# Reading a minibinder's interface with a cupin domain

The binder covers a stretch of exposed strand on its target, a second short strand nearby, the adjoining loops and the tip of the N-terminus. The target is a cupin domain protein from unclassified Phycisphaerae, and the binder is a minibinder of 93 residues.

Target sequence: MPAVLFDPSAAAIANLAELISTVPGGIVSKVLFKSGGVQQTLFALDAGQSIREHRVPYAAIVQVIDGSLNFRVGQRVYEMKTHDWLLMPADAPHALDAPGPARFLLTLMGAG

Starting binder sequence: PPALLRVVEKTAGIVREFADMDRYELRVKEKDGKFIQALQERGDTNEANAREVIIVSLWVGMFKLTTSEGDFYFYKEKFIIALARKYLKKSLQ

This is the structural model for those sequences.
């Protein structure tokens, strides 16, 4: 039912910023692909949106496509801008907020 | 349409009770113009001969609406219900 956008058995090209748009007052995500223990998911946050502190049992990479994010990992806050790349170890507590509209790519490693 | 109104009202009622539903999700399916709702534990197999339209769940304190066009997240249930109505209506066309 929820679409996974790409099947890794075939080559594909896409502009990530064209695949997802914000929704007023909320957050959107779309799974690009899920294979081989790797999942990539696009996120789009409307201005002022946040994701509360949580953990995942996977190492994760965040790459900002556009806009800015305040991304907390543990006790440290990273001010992330377009093209910034952030690696988080498995089980690291993290949270984020978007002062203006922002989109990022999340890569999970070891995800089923 | 009366089926749409009924399913939207029923969905809203269940979502208000979601406070301890980290293990559960609400699946809403469509078959022959009728809606079927099932509150299921995550991971349960979906075996009905009916087309899944939406899934409502909780994630990190947010209501999550899973649709054919992606996942939508809001802290307030009213926004999830409003968006759910759109996809439920679309499924009847």
């Amino acid at each position: 039912m929820p679409a996974v956008l790409f099947d890794p058995s075939a080559a594909a090209i896409a502009n990530l910023a064209e695949l997802i748009s914000t929704v007023p007052g909320g957050i959107v995500s779309k799974v690009l692909f899920k294979s081989g223990g790797v999942q990539q998911t696009l996120f789009a946050l409307d201005a002022g949106q946040s994701i509360r502190e949580h953990r995942v049992p996977y190492a994760a990479i965040v790459q900002v496509i556009d806009g800015s994010l305040n991304f907390r990992v543990g006790q440290r806050v990273y001010e992330m801008k377009t093209h910034d790349w952030l690696l988080m170890p498995a089980d690291a507590p993290h949270a984020l907020d978007a002062p203006g509209p922002a989109r990022f790519l999340l890569t999970l490693m070891g995800a089923g | 349409p009366p089926a749409l109104l009924r399913v939207v009202e029923k969905t809203a009622g269940i979502v208000r009770e979601f406070a301890d539903m980290d293990r559960y999700e609400l699946r809403v399916k469509e078959k022959d113009g009728k809606f079927i709702q099932a509150l299921q534990e995550r991971g349960d197999t979906n075996e009905a001969n009916a087309r899944e339209v939406i899934i409502v769940s909780l994630w990190v304190g947010m209501f999550k609406l899973t649709t054919s066009e992606g996942d939508f997240y809001f802290y307030k249930e009213k926004f999830i219900i409003a968006l759910a109505r759109k996809y439920l209506k679309k499924s009847l066309q």

Every structure and every effect on binding described here is computed, and none is measured. Each trial makes substitutions in the incumbent, the best design so far, and is compared with it. Substituted positions always belong to the binder, and the residues they touch belong to the target.

At the start, the binder's fifth strand pairs with the target's strand through backbone hydrogen bonds, from D71 to target S29 and from Y73 to target I27.

## 1. Positions 68 and 72

Loop residue S68 grazes target M1 and A3, while F72, in the fifth strand, rests on V23 and V28. What follows from S to Y at position 68 and F to W at position 72?

Predicted affinity falls sharply. Y68 makes little contact, and W72 leaves the two valines for target P2. The binder shifts, and its backbone bonds to S29 and I27 now come from positions 72 and 74. The larger ring may not fit the original strand pairing.

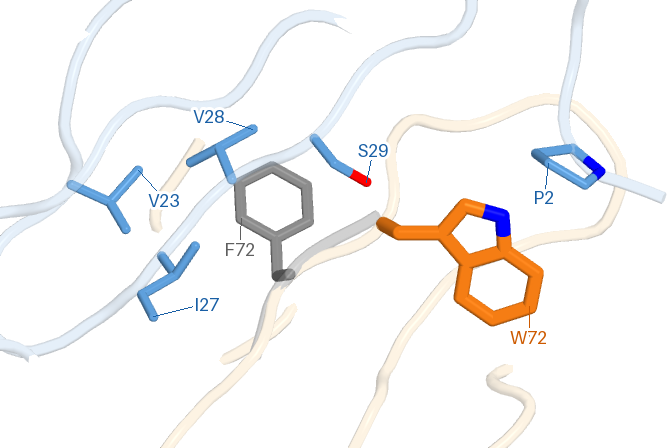
F to W at position 72 beside target V23, V28 and P2, with the old side chain gray, the new one orange and the target's residues blue. Dashes in these pictures mark polar contacts in a single prediction; the description keeps to bonds found in a majority of the models.

## 2. Positions 52, 53 and 89

The binder's E52 and V53, in its third strand, only brush target M1, and helical K89 has no lasting contact. What about E to L at position 52, V to L at position 53 and K to E at position 89?

The variant is expected to be a much weaker binder. It has no reliable modelled placement on the target, a result the sparse original contacts do not explain.

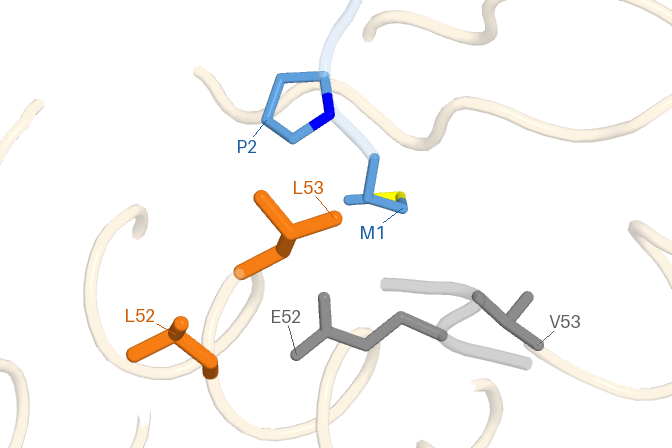
E to L at position 52 and V to L at position 53, laid onto the earlier design's pose near target M1 and P2.

## 3. Positions 62 and 71

M62, in the fourth strand, lies against target I27 and I51, and D71 bonds to S29 through its backbone. How does the design fare with M to F at position 62 and D to W at position 71?

Predicted affinity decreases. F62 keeps both isoleucines, and W71 keeps the backbone bond while reaching target P2, K30 and V31. Binder Y73 loses V28, so the added bulk may disturb the fit nearby.

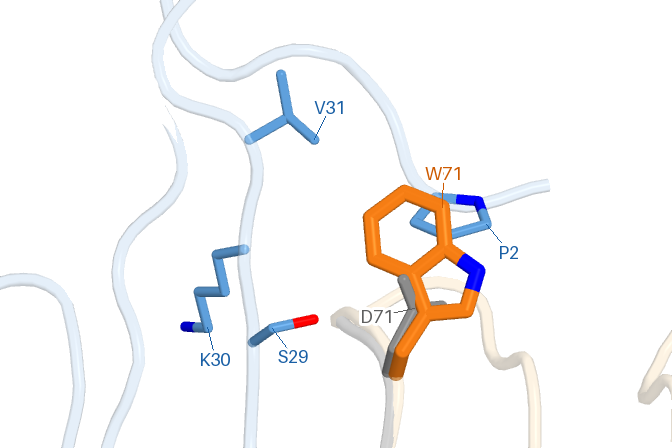
D to W at position 71, with target P2, S29, K30 and V31.

## 4. Positions 53, 59 and 60

Binder V53 skims target M1, W59 covers I51 and H54, and loop residue V60 leans on R52 and H54. What comes of V to W at position 53, W to E at position 59 and V to N at position 60?

Predicted affinity rises, and this variant becomes the incumbent. Neither W53 nor E59 holds a contact, but N60 hydrogen-bonds to the backbone of target R52. Binder F79 settles on P24 and G25, while M62 loosens from the isoleucines. The new bond, well suited to an amide, plausibly contributes, though no substitution is tested alone.

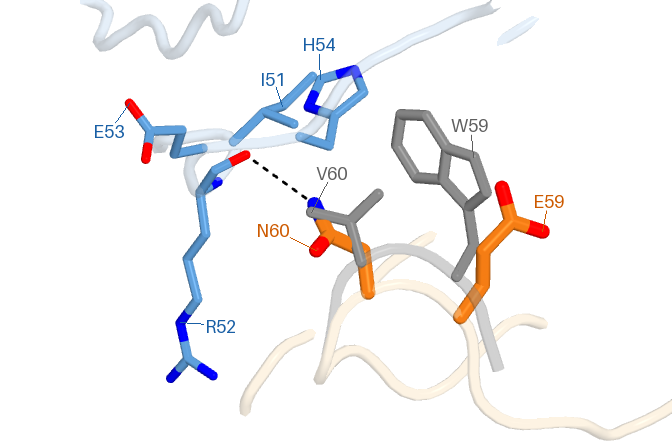
V to N at position 60 and W to E at position 59, with target I51, R52, E53 and H54.

## 5. Positions 71 and 74

D71 pairs with target S29, and F74, further along the strand, lies over V23, G25 and G26. What happens with D to H at position 71 and F to Q at position 74?

The pair is predicted to be very harmful. H71 preserves the pairing, but Q74 trades broad packing for a hydrogen bond to the G25 backbone. Binder N60 and Y75 also lose their bonds to the target. Glycines leave a flat, exposed backbone that a ring probably covers better than a flexible amide.

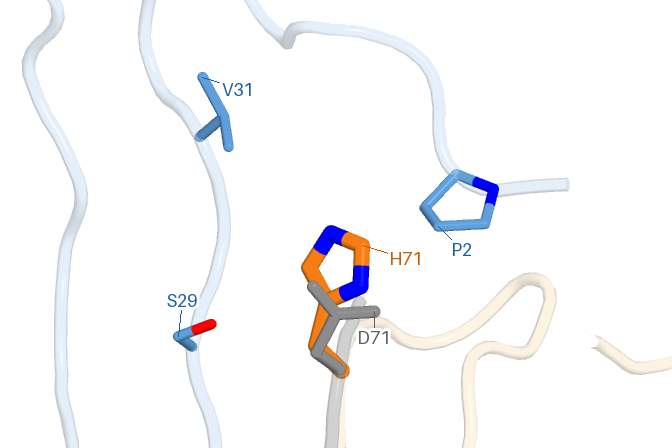
D to H at position 71, with target P2, S29 and V31.

## 6. Positions 60, 73 and 83

N60 bonds to the backbone of target R52, Y73 pairs with and rests on I27, and helical L83 touches V23. Where do N to L at position 60, Y to N at position 73 and L to F at position 83 lead?

Predicted affinity drops steeply. L60 bonds to R52 through its own backbone and touches H54. N73 keeps the strand pairing but no longer packs against I27, and F83 scarcely reaches V23. Lost hydrophobic cover is a likely cost.

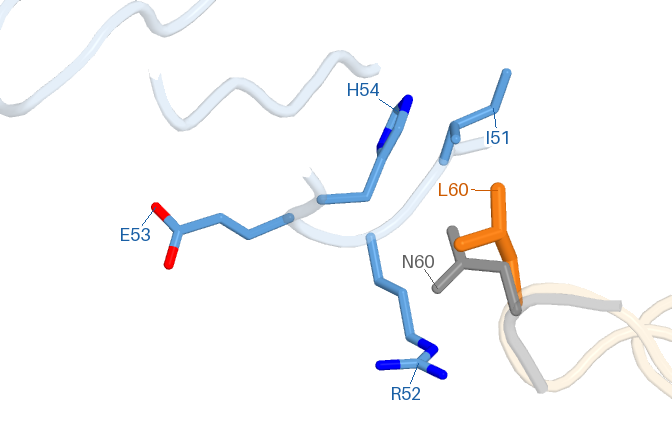
N to L at position 60, with target I51, R52, E53 and H54.

## 7. Positions 55 and 71

I55, in the third strand, touches target M1, and D71 pairs with S29. What is the effect of I to M at position 55 and D to E at position 71?

The substitutions are predicted to be harmless but bring no clear gain, so the incumbent stays. M55 still meets M1, and E71 adds a hydrogen bond to S29. Both largely preserve the original chemistry, which may be why little changes.

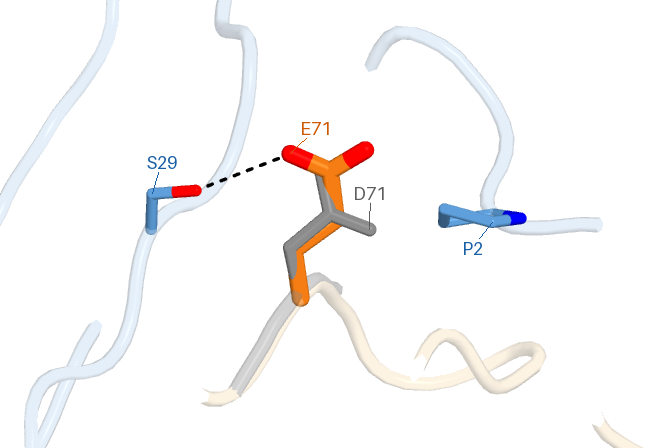
D to E at position 71, with target P2 and S29.

## 8. Positions 60, 72 and 74

N60 bonds to target R52, F72 covers V23 and V28, and F74 spans V23, G25 and G26. What should we expect from N to Y at position 60, F to L at position 72 and F to Y at position 74?

They are expected to hurt badly. Y60 touches H54 but loses the R52 bond. Y74 bonds to the P24 backbone, yet both it and L72 release V23, and binder F79 leaves the target's loop. Uncovering that valine may account for part of the loss.

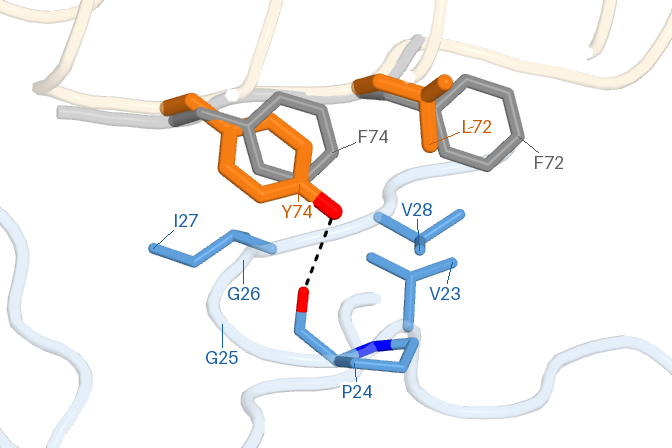
F to Y at position 74 and F to L at position 72, with target V23 through V28.

## 9. Positions 66, 69 and 74

T66, in the fourth strand, rests on target P2, loop residue E69 grazes K30, and F74 covers V23 and the glycines. What about T to Y at position 66, E to M at position 69 and F to H at position 74?

Predicted affinity decreases greatly. Y66 and M69 behave much like their predecessors. H74, like glutamine earlier, gives up packing for a bond to the G25 backbone, suggesting that a small polar ring is a poor stand-in for phenylalanine.

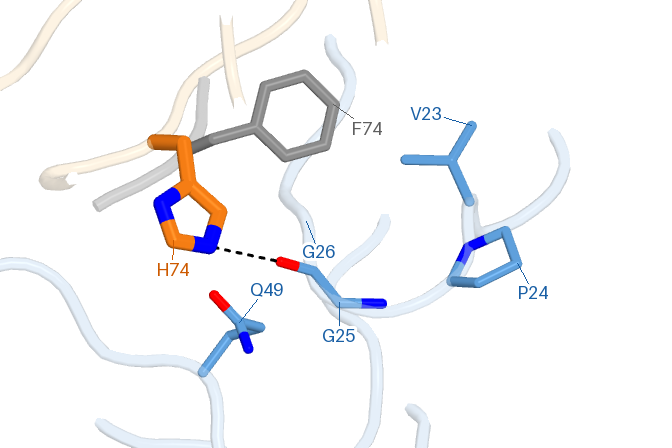
F to H at position 74, with target V23, P24, G25 and G26.

## 10. Positions 62, 68 and 74

M62 now only brushes target I27 and S50, S68 skims M1 and A3, and F74 lies on V23, G25 and G26. What follows from M to F at position 62, S to D at position 68 and F to V at position 74?

A far weaker binder is expected. F62 packs against I27 and I51, and D68 stays peripheral. V74 hardly reaches the glycines, and binder N60 loses its R52 bond. Valine is hydrophobic but probably too short for this patch.

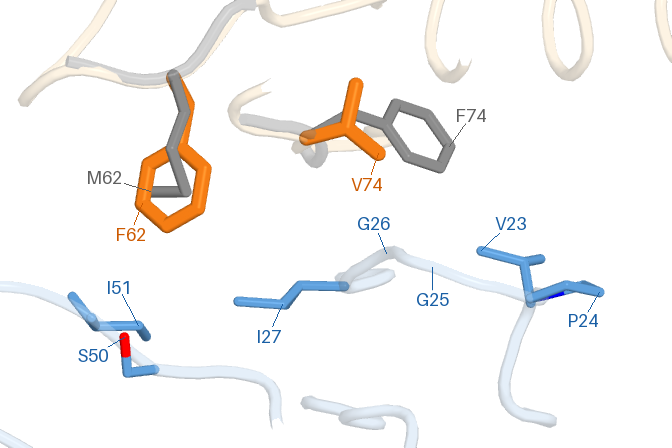
F to V at position 74 and M to F at position 62, with target V23, G25, G26, I27 and I51.

## 11. Positions 59 and 83

E59 has no lasting contact, and L83 touches target V23. How does the design respond to E to W at position 59 and L to Q at position 83?

Predicted affinity increases, making this the new incumbent. W59 again covers target I51 and H54, and Q83 still touches V23. Binder N60 gains H54, and Y73 hydrogen-bonds to S29. The broad indole likely helps by burying surface that glutamate left open, so the gain in trial 4 may have come despite its removal.

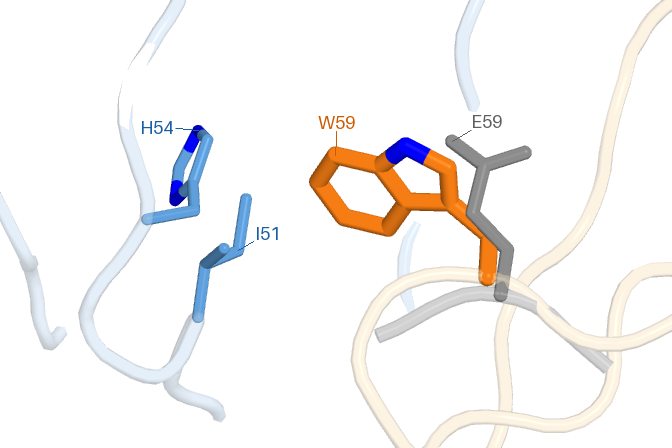
E to W at position 59, with target I51 and H54.

## 12. Positions 68 and 79

S68 grazes target M1 and A3, and F79, in the second helix, rests on P24 and G25. What comes of S to Y at position 68 and F to E at position 79?

Predicted affinity holds about level, and the incumbent stays. Y68 packs against M1, while E79 only skims G25. Either the F79 contact is worth little or the changes offset each other. The tolerance of Y68 also points toward W72 as the trouble in trial 1.

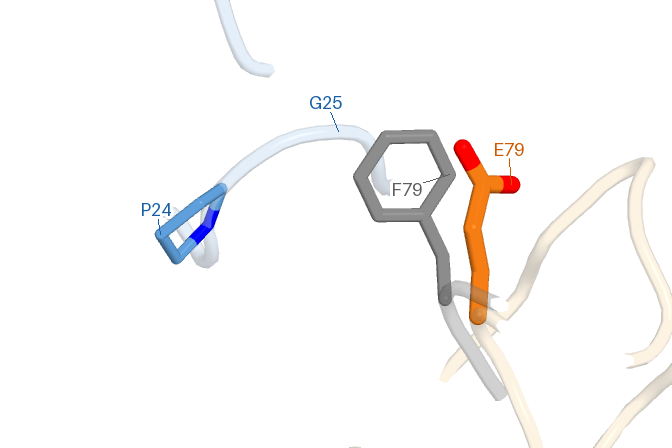
F to E at position 79, with target P24 and G25.

## 13. Positions 69 and 73

E69 brushes target K30, while Y73 pairs with I27, packs against it and hydrogen-bonds to S29. What happens with E to S at position 69 and Y to I at position 73?

The pair is predicted to be harmful. S69 remains marginal, and I73 retains only the backbone bond, as asparagine did. Tyrosine seems to suit this spot because it offers both a ring for I27 and a hydroxyl for S29.

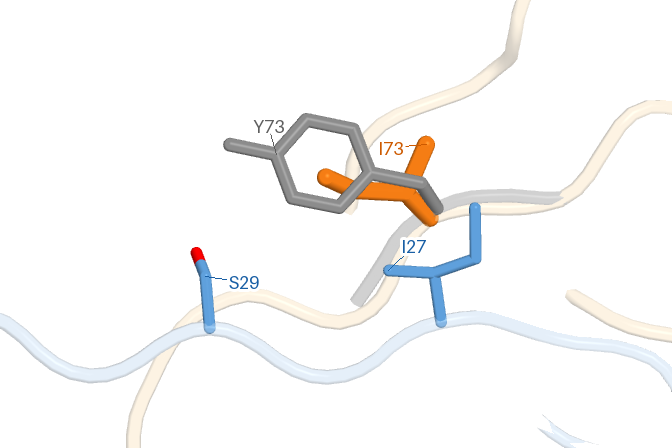
Y to I at position 73, with target I27 and S29.

## 14. Positions 60 and 79

N60 bonds to the backbone of target R52 and touches H54, and F79 lies on P24 and G25. What is the effect of N to D at position 60 and F to Y at position 79?

Predicted affinity falls. Y79 keeps the same contacts, and D60 forms a salt bridge with R52. However, binder W59 loses H54, and Y75 loses a bond to the R52 backbone. An exposed charge pair may not repay that disruption.

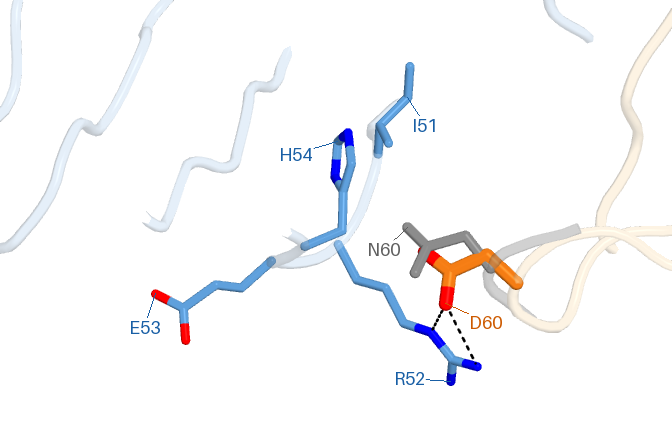
N to D at position 60, with target I51, R52, E53 and H54.

## 15. Positions 55, 74 and 79

I55 touches target M1, F74 covers V23, G25 and G26, and F79 meets P24 and G25. Where do I to K at position 55, F to W at position 74 and F to Y at position 79 lead?

The variant is expected to be a weaker binder. K55 still touches M1, and W74 keeps its packing while bonding to the P24 and G25 backbones. Yet binder Y79 comes off the target and Q83 loses V23, so the larger ring may crowd out the helix.

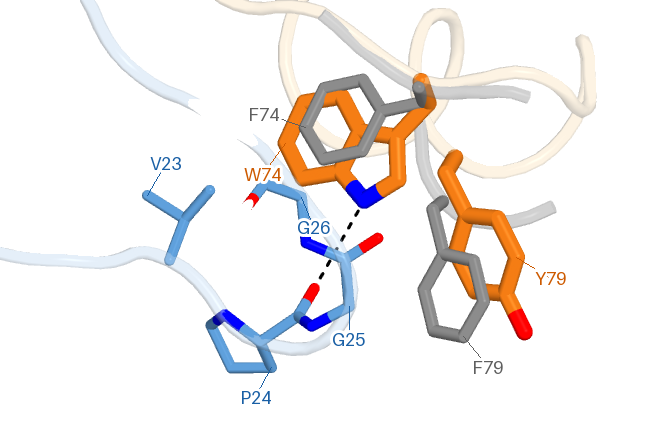
F to W at position 74 and F to Y at position 79, with target V23, P24, G25 and G26.

## 16. Positions 66 and 79

T66 sits against target P2, and F79 against P24 and G25. What about T to I at position 66 and F to Y at position 79?

Predicted affinity is essentially unchanged, and the incumbent stays. Both new residues keep the old contacts, though binder Y73 loses its S29 bond. Y79 appears tolerable, which suggests its companion substitutions caused the declines in trials 14 and 15.

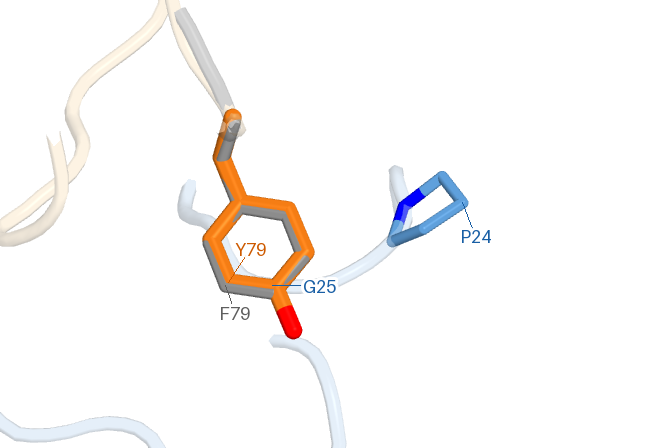
F to Y at position 79, with target P24 and G25.

## 17. Positions 60, 74 and 79

N60 holds target R52 and H54, while F74 and F79 together cover V23 through G26. What should we expect from N to D at position 60, F to M at position 74 and F to A at position 79?

Predicted affinity decreases sharply. D60 forms no salt bridge this time, M74 keeps the glycines but misses V23, and A79 loses contact. Loosening the hold on both target loops at once probably explains the size of the fall.

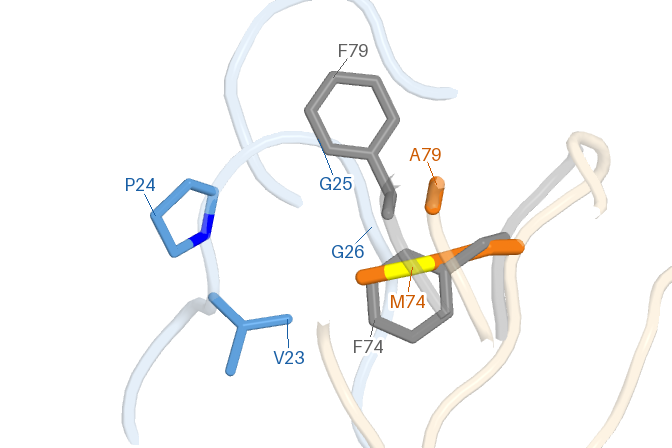
F to M at position 74 and F to A at position 79, with target V23, P24, G25 and G26.

## 18. Positions 54, 70 and 79

The binder's I54, in the third strand, has no lasting contact. Loop residue G70 skims target A3, S29 and K30, and F79 rests on P24 and G25. What follows from I to A at position 54, G to N at position 70 and F to V at position 79?

These substitutions are expected to hurt. N70 gains packing against V28 and a bond to K30, while A54 and V79 make only glancing contact. Since position 79 tolerated glutamate, the cost may lie in the binder's own fold, but the contacts cannot settle this.

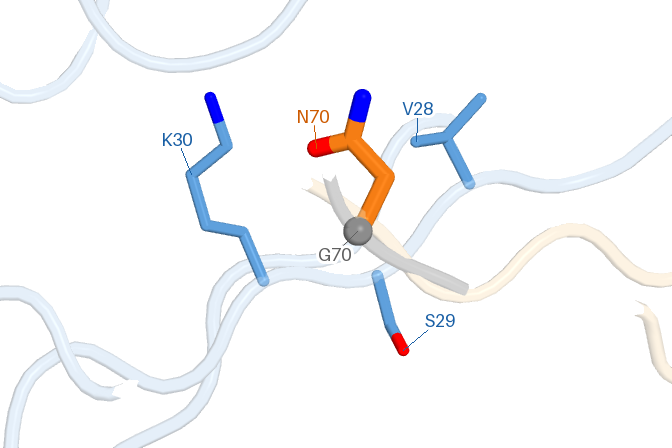
G to N at position 70, with target V28, S29 and K30.

## 19. Positions 72 and 74

F72 lies on target V23 and V28, and F74 on V23, G25 and G26. How does the design fare with F to L at position 72 and F to N at position 74?

Predicted affinity falls. L72 keeps only V23, and N74 swaps its packing for a bond to the G25 backbone. Binder Y75, F79 and Q83 each lose contact too. Smaller side chains seem unable to cover this surface as the two rings do.

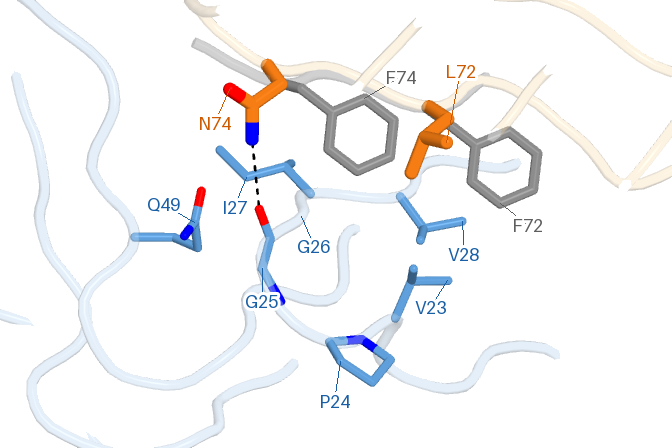
F to L at position 72 and F to N at position 74, with target V23 through V28.

## What this target wants

The best design is the incumbent from trial 11. Relative to the start, it carries V to W at position 53, V to N at position 60 and L to Q at position 83, with W59 restored. Its predicted affinity is much higher, and its interface is modelled with confidence.

Final binder sequence: PPALLRVVEKTAGIVREFADMDRYELRVKEKDGKFIQALQERGDTNEANAREWIIVSLWNGMFKLTTSEGDFYFYKEKFIIAQARKYLKKSLQ

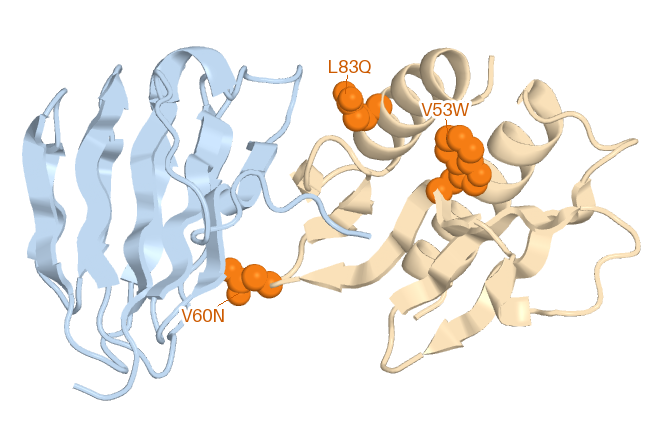
The whole final complex, with the target pale blue, the binder pale orange and the side chains that differ from the start as orange spheres.

Because substitutions always came in groups, preferences at single positions are inferences. The predictions favor a binder strand paired with target S29 and I27 through positions 71 and 73, and lined with aromatic side chains. F72 covers target V23 and V28, Y73 meets I27 and S29, and F74 lies across V23, G25 and G26. Every variant replacing one of these rings has lower predicted affinity, whether the newcomer is smaller, larger or more polar.

At the target's other patch, the predictions favor a broad W59 over I51 and H54 and a neutral N60 bonded to the R52 backbone. Binder Y75, never varied, bonds to the backbones of S50 and R52. Binder positions 66, 68 and 79 look more forgiving, and position 71 accepts either acidic residue.

The predictions argue against trading ring packing for a lone hydrogen bond, putting aspartate at position 60, or adding bulk at positions 62 and 71 just to gain contact. They also counsel care with residues that hardly meet the target, since changing these can still lower predicted affinity.